Mutating a nanobody against a DUF4279 domain-containing protein

The target is the DUF4279 domain-containing protein from Gimesia chilikensis: MAYFVSRADEAPLDPDRVESILSAGQSIVQWELVSTVPDLQGTCEFRSRMDQIAEVRVFTALISFEGDEDAILEFALWFQSQYDLPLVFGHPAAPAEIELTSIQTVEDLQSAMEDEWG

The starting nanobody, numbered sequentially rather than by an antibody scheme, is: QVQLVESGGGLVQAGGSLRLSCAASGFTFSSRFRRWYRQAPGKEREWVAAIVPLDGIPYYADSVKGRFTISRDNAKNTVYLQMNSLKPEDTAVYYCNVPGRRKDNVRKAYWGQGTQVTVSA

The two are predicted to dock like this:
């Protein structure tokens, strides 16, 4: 499913900041800038501590994910820790977006998803 | 004052098409999802499609993929749902939505009033 992260203030992601974070991330595999596909800025894979994979696609307004849900949640929290502005976590079908700054662990994020998305 | 107003519903034969519109006023939510939901009599409201106006990337529920197309016109602050190959089970009130935020009382969800779509056999 296509989970996403975007800025809580609804502005576009800063592409230089995103590149700086993703090109340096220890768990990021094959960060690549993409210039040949409209709206797609870059791609990578994120490898979780349990060796699970999230496919990461960076667009202007959001980062979208596919793959292992636990890896996706781990990426979202890690990315918030690197990006100095508040981010939100969501899904196109979800009734509410979850602010990541108040979430500390994958388990806490899962609980918030159950509470809000149900 | 923020408003979402749906239009374009009606009665149509199975196999036919309709185009729904959701015009927004009092805001521009270019980075937030604009969504279509529907609710048939006696059923829970279900998500149908979503788009982020800034990127234009569409998302669909499995039940409508290949038949429905969501799009936007940012100059008009309007989102559309083109519904083709309509089936009787698509009969519902269709709602436009912008999602709210967990623990954010100032970023509430917005819903339109709904527009009825009826698909006859």
């Amino acid at each position: 499913m296509a989970y996403f992260v975007s800025r809580a203030d609804e502005a576009p992601l800063d592409p230089d900041r995103v590149e700086s974070i993703l090109s340096a991330g220890q768990s990021i595999v094959q960060w690549e800038l993409v210039s040949t596909v409209p709206d797609l800025q870059g791609t990578c894979e994120f490898r979780s501590r349990m060796d699970q994979i999230a496919e990461v696609r960076v667009f202007t307004a959001l980062i979208s994910f596919e793959g292992d849900e636990d890896a996706i949640l781990e990426f979202a929290l890690w990315f918030q820790s690197q990006y100095d502005l508040p981010l939100v976590f969501g899904h196109p079908a979800a009734p509410a977006e979850i602010e990541l700054t108040s979430i500390q662990t994958v388990e806490d994020l899962q609980s918030a998803m159950e509470d809000e998305w149900g | 004052q923020v408003q979402l107003v749906e239009s374009g519903g009606g009665l149509v034969q199975a196999g036919g098409s309709l185009r729904l519109s959701c015009a927004a006023s009092g805001f521009t939510f270019s980075s937030r999802f604009r969504r279509w939901y529907r609710q048939a009599p006696g059923k829970e409201r279900e998500w149908v499609a979503a788009i982020v106006p800034l990127d234009g990337i569409p998302y669909y529920a499995d039940s409508v993929k290949g038949r429905f197309t969501i799009s936007r016109d940012n100059a008009k602050n309007t989102v559309y749902l083109q519904m083709n190959s309509l089936k009787p089970e698509d009969t519902a009130v269709y709602y436009c939505n912008v999602p709210g935020r967990r623990k954010d009382n100032v970023r509430k969800a917005y819903w339109g009033q709904g527009t009825q779509v009826t698909v006859s056999a």

All structures and binding changes here are computational predictions, not experimental observations.

The first candidate, Arg35Tyr with Ile57Phe, is predicted to weaken binding greatly relative to the starting design. Binder Arg35 hydrogen bonds to the backbone of target Pro92 and Ala94, while Ile57 rests against target Phe59. Tyrosine probably cannot reproduce arginine's hold on that loop, but the mutant has no reliable pose and neither mutation is isolated.

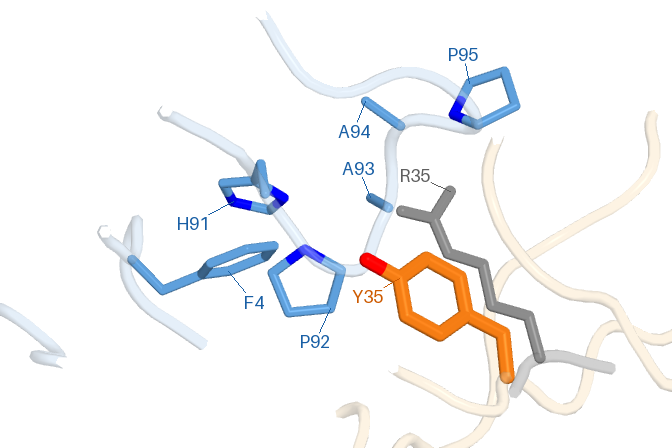
Arg35Tyr near target Pro92 and Ala94, with the old side chain gray, the new one orange and target residues blue. Here and below, any dashes link polar atoms that lie close in one sampled model; some don't hold up in repeat predictions, and the text doesn't count them.

Ser31Thr, Asp55Glu and Arg101Gly together seem to hurt predicted binding. Originally, Ser31 hydrogen bonds to the target backbone at Glu10, Asp55 does so at Thr60 and Ala61, and Arg101 forms salt bridges with target Glu10 and Glu97. Losing that positive charge or lengthening the aspartate could be costly, though the new geometry is uncertain.

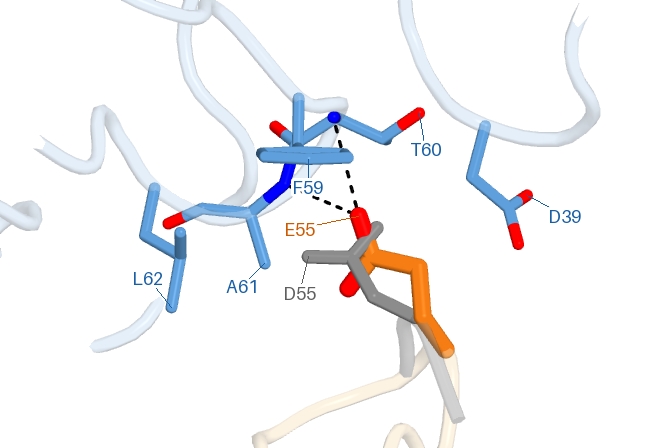
Asp55Glu beside target Asp39, Thr60 and Ala61.

The predicted effect of Ala50Glu, Arg101Leu and Arg102Ser is a large reduction in binding. The candidate removes both Arg101 and Arg102, the latter paired with target Asp115 and Glu116, and puts an acid where alanine met target Pro92. No dependable complex emerges, plausibly because a more negative binder suits this acidic surface poorly.

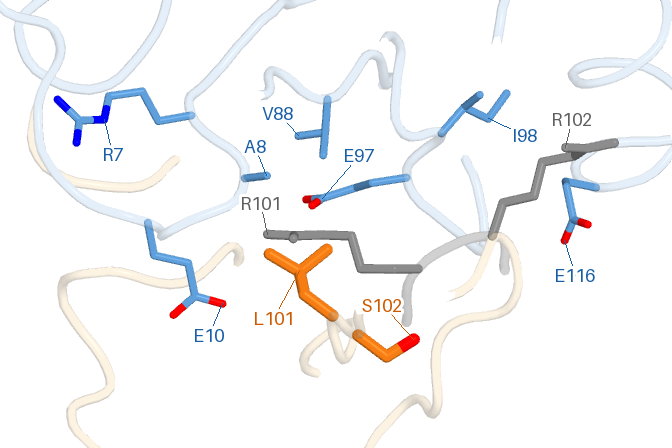
Arg102Ser and Arg101Leu laid onto the earlier pose, near target Glu10, Glu97 and Glu116.

Val52Thr with Arg102Lys is predicted to strengthen binding, and this becomes the working design. In CDR2, Thr52 settles against target Leu62, which valine only grazed. In CDR3, Lys102 lies against target Glu99, giving up arginine's salt bridges and its backbone hydrogen bond with target Glu97. Those contacts appear dispensable, although either mutation could supply the gain.

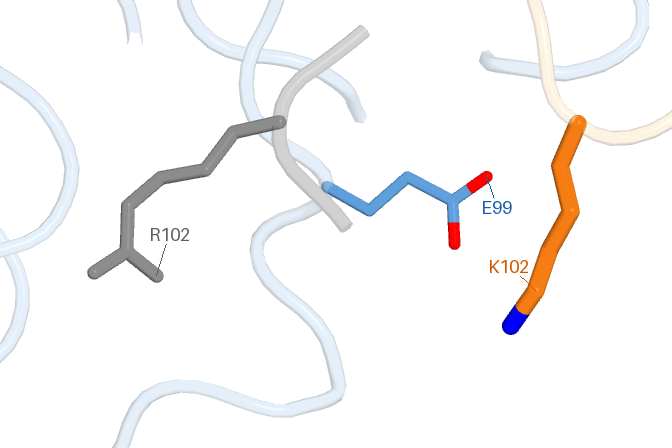
Arg102Lys beside target Glu99, with the old binder laid onto the new pose.

Asp104Gly seems to help binding in the model and is carried forward. This CDR3 aspartate has no stable contact in the working design, and glycine only brushes target Glu99, but binder Asn105 gains a backbone hydrogen bond with that glutamate. Removing a negative charge, or freeing the backbone, may let the loop sit better.

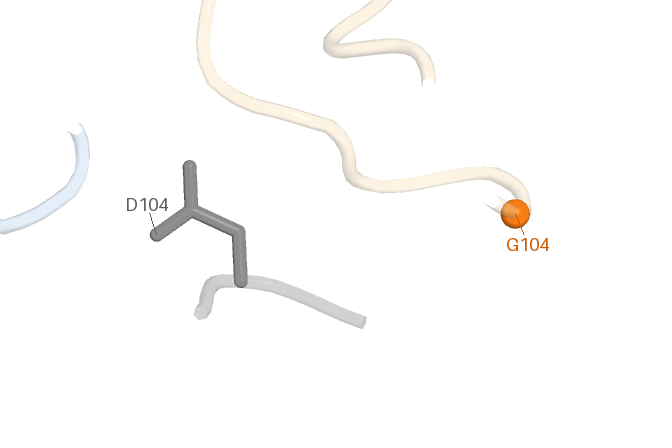
Asp104Gly, with the old binder laid onto the new pose and no target residue close enough to draw.

Judged against the working design, Ser31Gln, Tyr59Arg and Val106Leu bring a large reduction in predicted binding. Beforehand, Ser31 skims target Glu10, Tyr59 leans on target Pro92, and Val106 meets target Glu116. Aromatic rings pack well against proline, so losing tyrosine is a reasonable suspect, but there is no trustworthy pose to check.

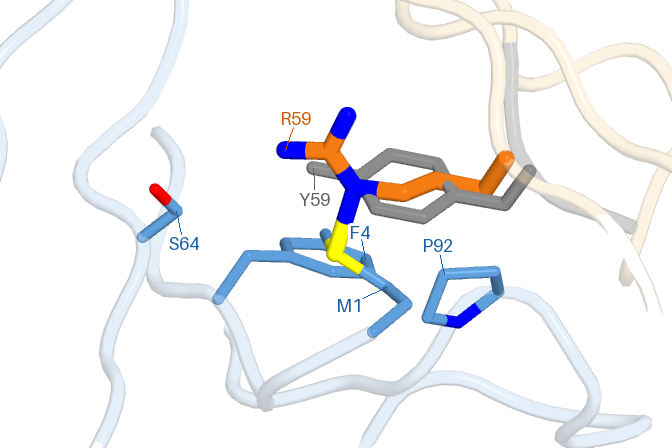
Tyr59Arg near target Met1, Phe4 and Pro92.

Arg34Met with Arg107Leu is predicted to weaken binding. Binder position 34 has no lasting contact either way. Arg107 forms a salt bridge with target Glu10 and hydrogen bonds to the backbone of target Ala8 and Glu97, whereas leucine here hardly reaches Glu10. The loss likely reflects those vacated contacts.

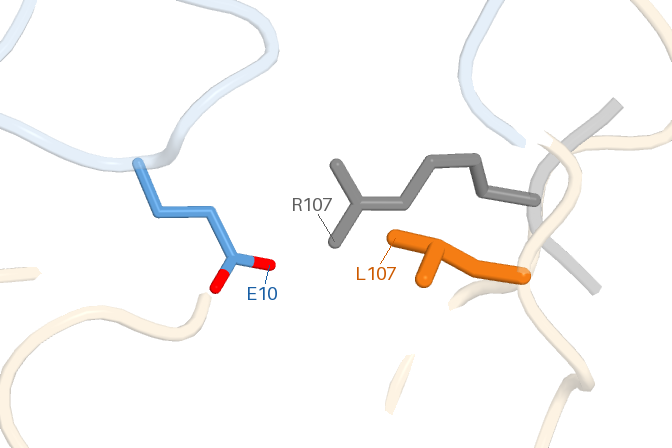
Arg107Leu near target Glu10, with the old binder laid onto the new pose.

Arg32Tyr alone seems to hurt modelled binding badly. Both side chains lie against target Glu10 from CDR1, but only arginine makes a salt bridge with it. Some packing elsewhere, including binder Pro53 against target Ala61, also disappears. The charge pair may help position this version of the binder.

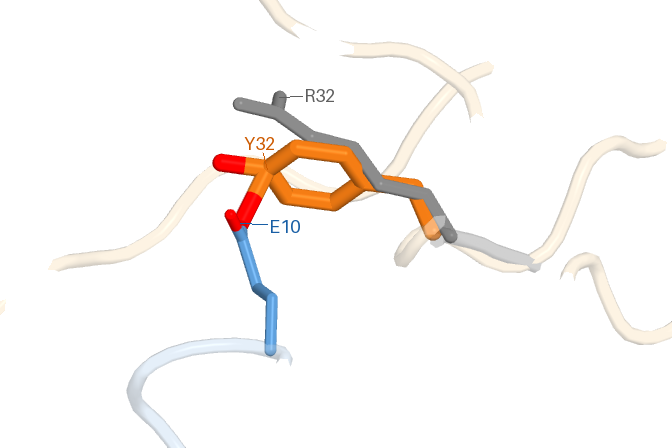
Arg32Tyr beside target Glu10.

The computed effect of Thr52Ile is a reduction in binding. Isoleucine keeps the contact with target Leu62 and adds Ala61, yet binder Ala50 leaves target Pro92 and Pro53 leaves target Ala61. Although other contacts form, the larger side chain may displace its CDR2 neighbours.

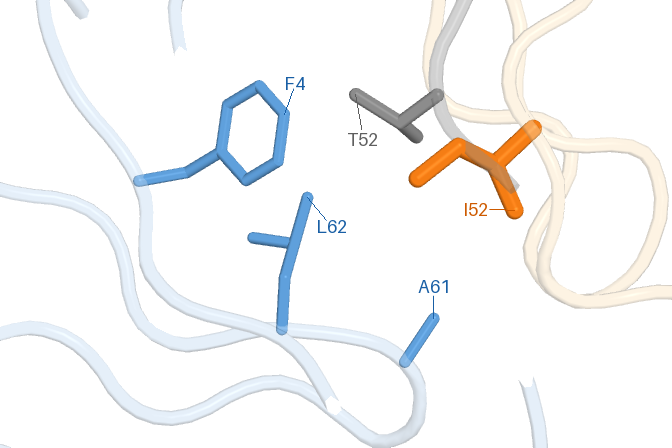
Thr52Ile among target Phe4, Ala61 and Leu62.

Asp55Tyr in the binder is predicted to weaken binding sharply. Despite sitting near the like charge of target Asp39, this CDR2 aspartate hydrogen bonds to target Thr60 and to the backbone of Thr60 and Ala61. Tyrosine merely rests against target Pro38 and Asp39. A compact hydrogen bond acceptor appears more valuable here than relief from repulsion.

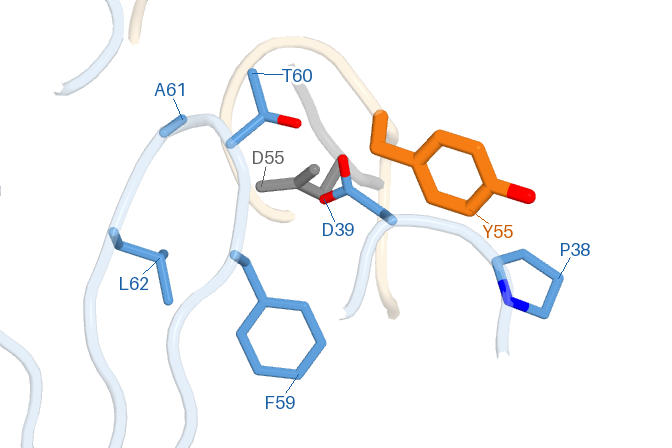
Asp55Tyr near target Pro38, Asp39, Thr60 and Ala61.

Arg35Val, Asp55Trp and Lys108Asp seem to hurt predicted binding severely, leaving no credible pose. Valine cannot supply Arg35's hydrogen bonds to the target backbone at His91, Pro92 and Ala94, and tryptophan lacks Asp55's carboxylate. Lys108Asp also reverses a charge that paired with target Glu116. Any of these could contribute.

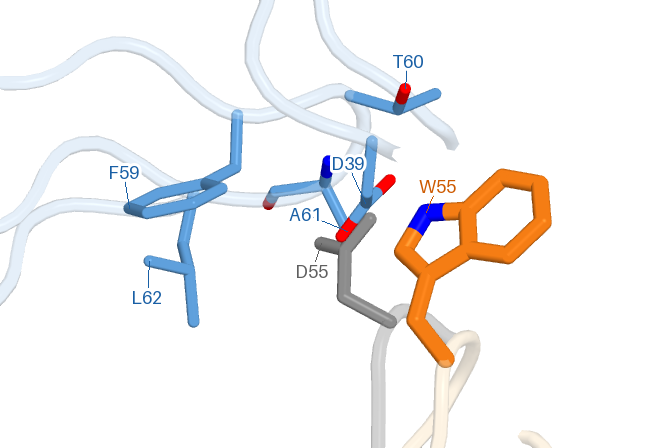
Asp55Trp near target Asp39, Thr60 and Ala61.

For Phe33Leu, Asp55Ser, Pro99Glu and Arg107His, the predicted effect is a large reduction in binding. Phe33 had covered target Phe4, Leu62 and Pro92, while Asp55 and Arg107 supplied polar contacts. Replacing binder Pro99 puts an acid at a position touching target Glu97. Repulsion is plausible, but the mutant cannot be placed reliably.

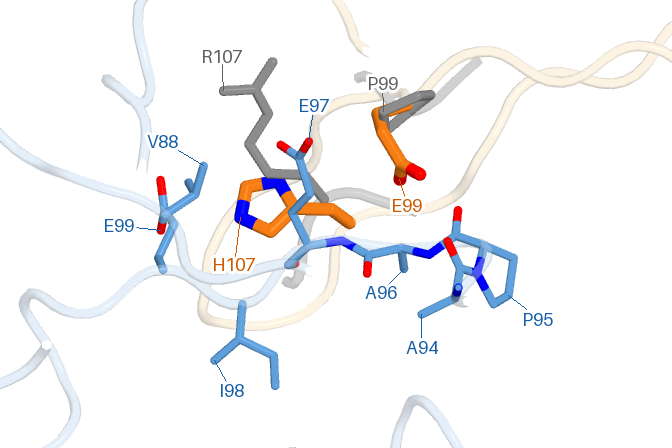
Arg107His and Pro99Glu near target Val88, Pro95 and Glu97.

Combining Arg32Tyr, Ile57Leu, Arg107Tyr and Ala109Arg is expected to weaken binding greatly. Both replaced arginines had paired with target Glu10, while Ile57 touched target Phe59 and Ala109 touched target Pro95. The new pose is unresolved. Arg32Tyr was damaging alone, so this says little about its companions.

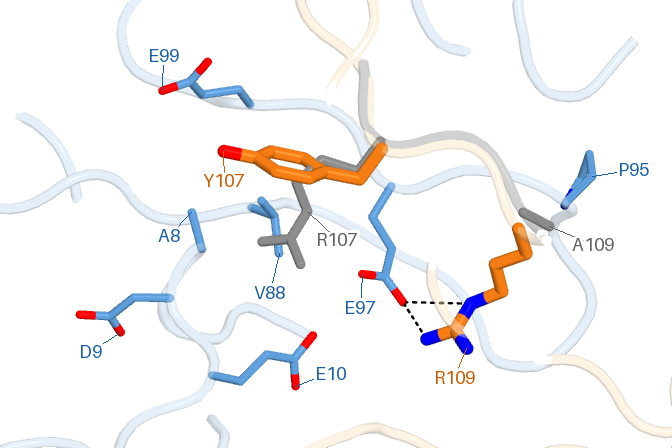
Arg107Tyr and Ala109Arg near target Glu10, Pro95 and Glu97.

Tyr59Gly seems to hurt binding in the model. The ring that covered target Pro92 is gone, and glycine makes only glancing contact with target Met1. Binder Arg35 also loses contacts with target His91 and Pro92, suggesting that the tyrosine helps seat this loop.

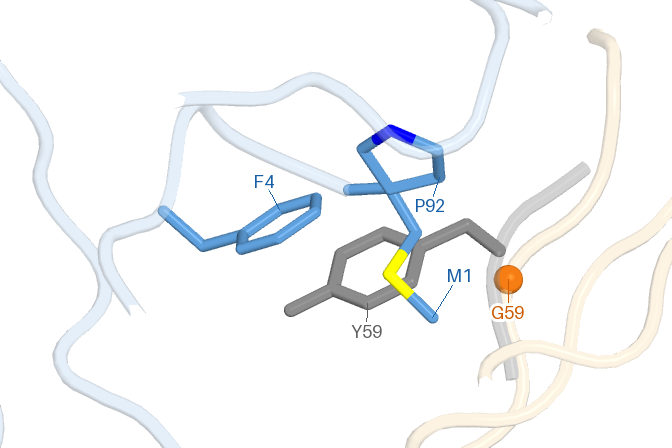
Tyr59Gly near target Met1, Phe4 and Pro92.

The predicted effect of Asn97Leu with Val106Met is roughly neutral, so the working design stays. Binder Leu97 meets target Pro95 more fully than asparagine did, while Met106 loses valine's contact with target Glu116. The pose shifts, adding backbone hydrogen bonds from binder Gly100 but shedding packing elsewhere. Gains and losses may cancel.

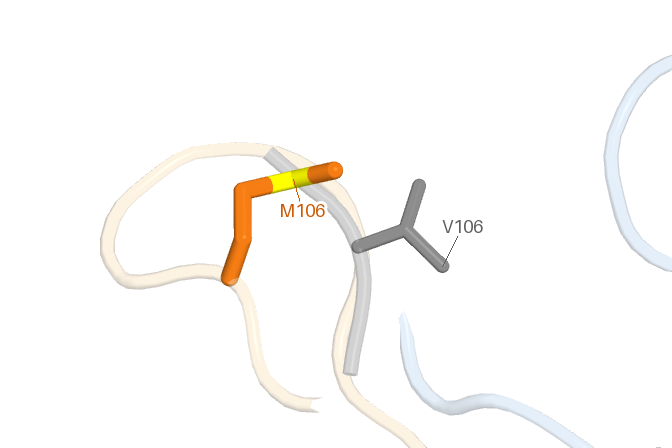
Val106Met, with the old binder laid onto the new pose and no target residue close enough to draw.

Phe33Val, Arg34Met and Arg107Leu together are predicted to strengthen binding, and all are kept. Val33 retains only target Phe4 from phenylalanine's contacts, and Met34 has no steady partner. Leu107 now lies against target Val88 and Glu99, preserving the backbone hydrogen bond with Glu97. Binder Arg32 loses its salt bridge to target Glu10 but bonds to the backbone of target Arg7, while Thr28 and Ser31 gain hydrogen bonds with that same Glu10.

Since the other two mutations were unfavorable as a pair, Phe33Val makes the difference in this background. Its smaller side chain may let CDR1 and CDR3 settle differently.

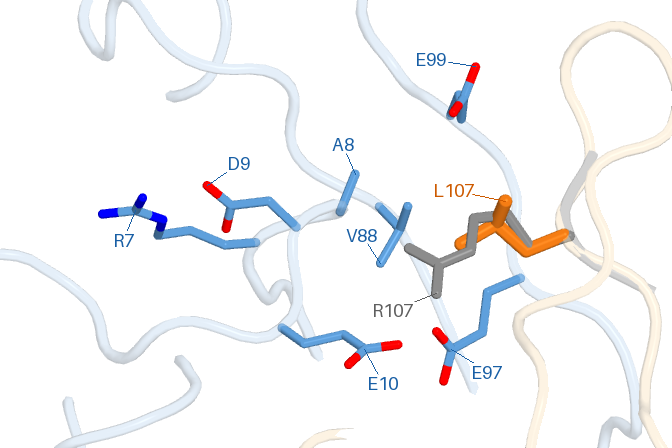
Arg107Leu among target Ala8, Val88, Glu97 and Glu99.

Thr28His, Ser31Thr, Leu54His and Pro99His seem to help predicted binding and join the working design. His99 keeps proline's packing against target Ala96 and Glu97 and adds hydrogen bonds to Glu97 and the Pro95 backbone, which proline's side chain cannot make. His28 adds packing against target Glu10, Thr31 reaches target Ala61, and His54 keeps leucine's partners. His99 is an appealing explanation, but its contribution is not isolated.

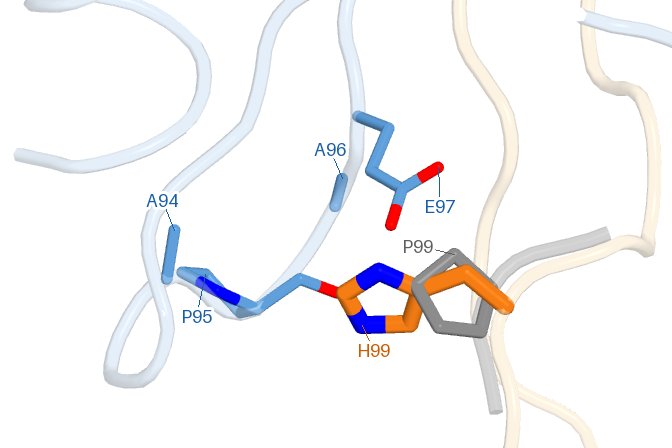
Pro99His beside target Pro95, Ala96 and Glu97.

The computed effect of Tyr59Lys with Leu107Ile is a large reduction in binding. Tyr59 had rested on target Ala2 and Pro92, and Leu107 on target Ala8 and Val88. Losing the ring fits the earlier results at position 59, and isoleucine's branching near the backbone might also interfere. Without a reliable pose, both remain guesses.

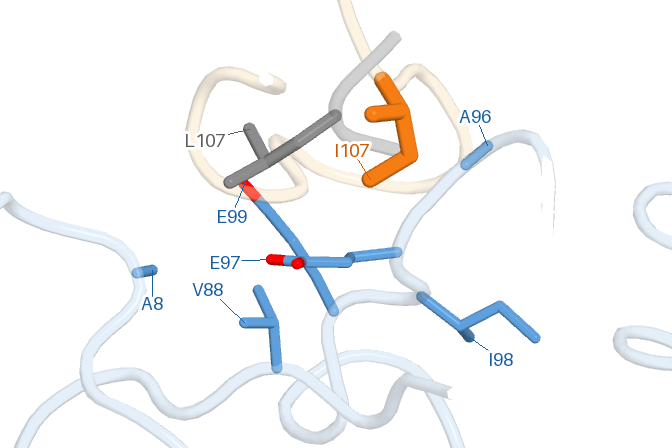
Leu107Ile laid onto the earlier pose, near target Ala8, Val88 and Glu97.

His54Ser is predicted to leave binding about as it is, and is not kept. Histidine lies against target Asp39 and Thr60, whereas serine drops the Thr60 contact and hydrogen bonds to Asp39. This looks like an even trade at a tolerant position.

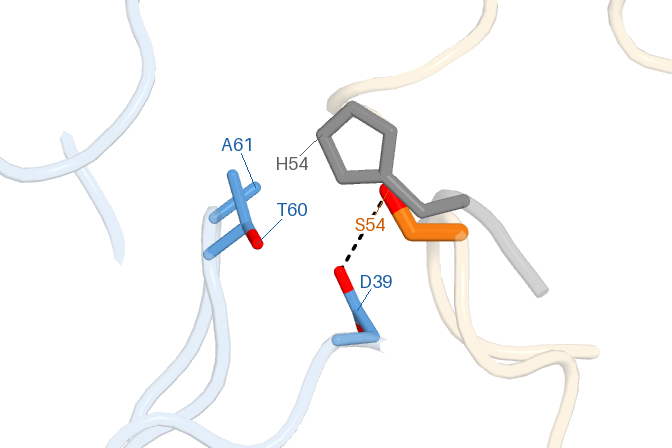
His54Ser near target Asp39, Thr60 and Ala61.

The best design overall carries Thr28His, Ser31Thr, Phe33Val, Arg34Met, Val52Thr, Leu54His, Pro99His, Arg102Lys, Asp104Gly and Arg107Leu. It has a confidently modelled interface and is predicted to bind far better than the starting nanobody.

Its sequence is: QVQLVESGGGLVQAGGSLRLSCAASGFHFSTRVMRWYRQAPGKEREWVAAITPHDGIPYYADSVKGRFTISRDNAKNTVYLQMNSLKPEDTAVYYCNVHGRKKGNVLKAYWGQGTQVTVSA

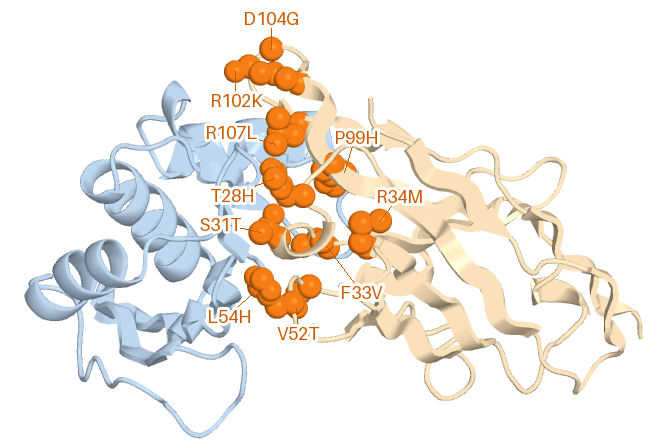
The final complex, with the target pale blue, the binder pale orange and the mutated side chains as orange spheres.

Against this target, the predictions favor hydrogen bonds to exposed backbone, supported by closely fitting side chains. Around target Pro92, that means keeping binder Arg35 as a donor, aromatic Trp47 and Tyr59, and small Ala50. Near target Phe4 and Leu62, modest size is favored: threonine over isoleucine at binder position 52, and valine at 33 when accompanied by Met34 and Leu107. Binder His28, Thr31 and Arg32 supply hydrogen bonds around target Arg7 and Glu10.

Along the target strand from Glu97 to Glu99, the favored CDR3 pairs its backbone through Asn105 and Leu107, with hydrogen bonding from His99, hydrophobic packing from Val106 and Leu107, and glycine rather than aspartate at 104. Binder Lys102 and Lys108 complement target Glu99 and Glu116.

The predictions argue most directly against tyrosine at binder positions 32 and 55 and against stripping the ring from 59, although Asp55 is no longer among the final design's steady contacts. New acids at binder positions 50, 99 and 108 also look risky, but each appears only alongside other mutations.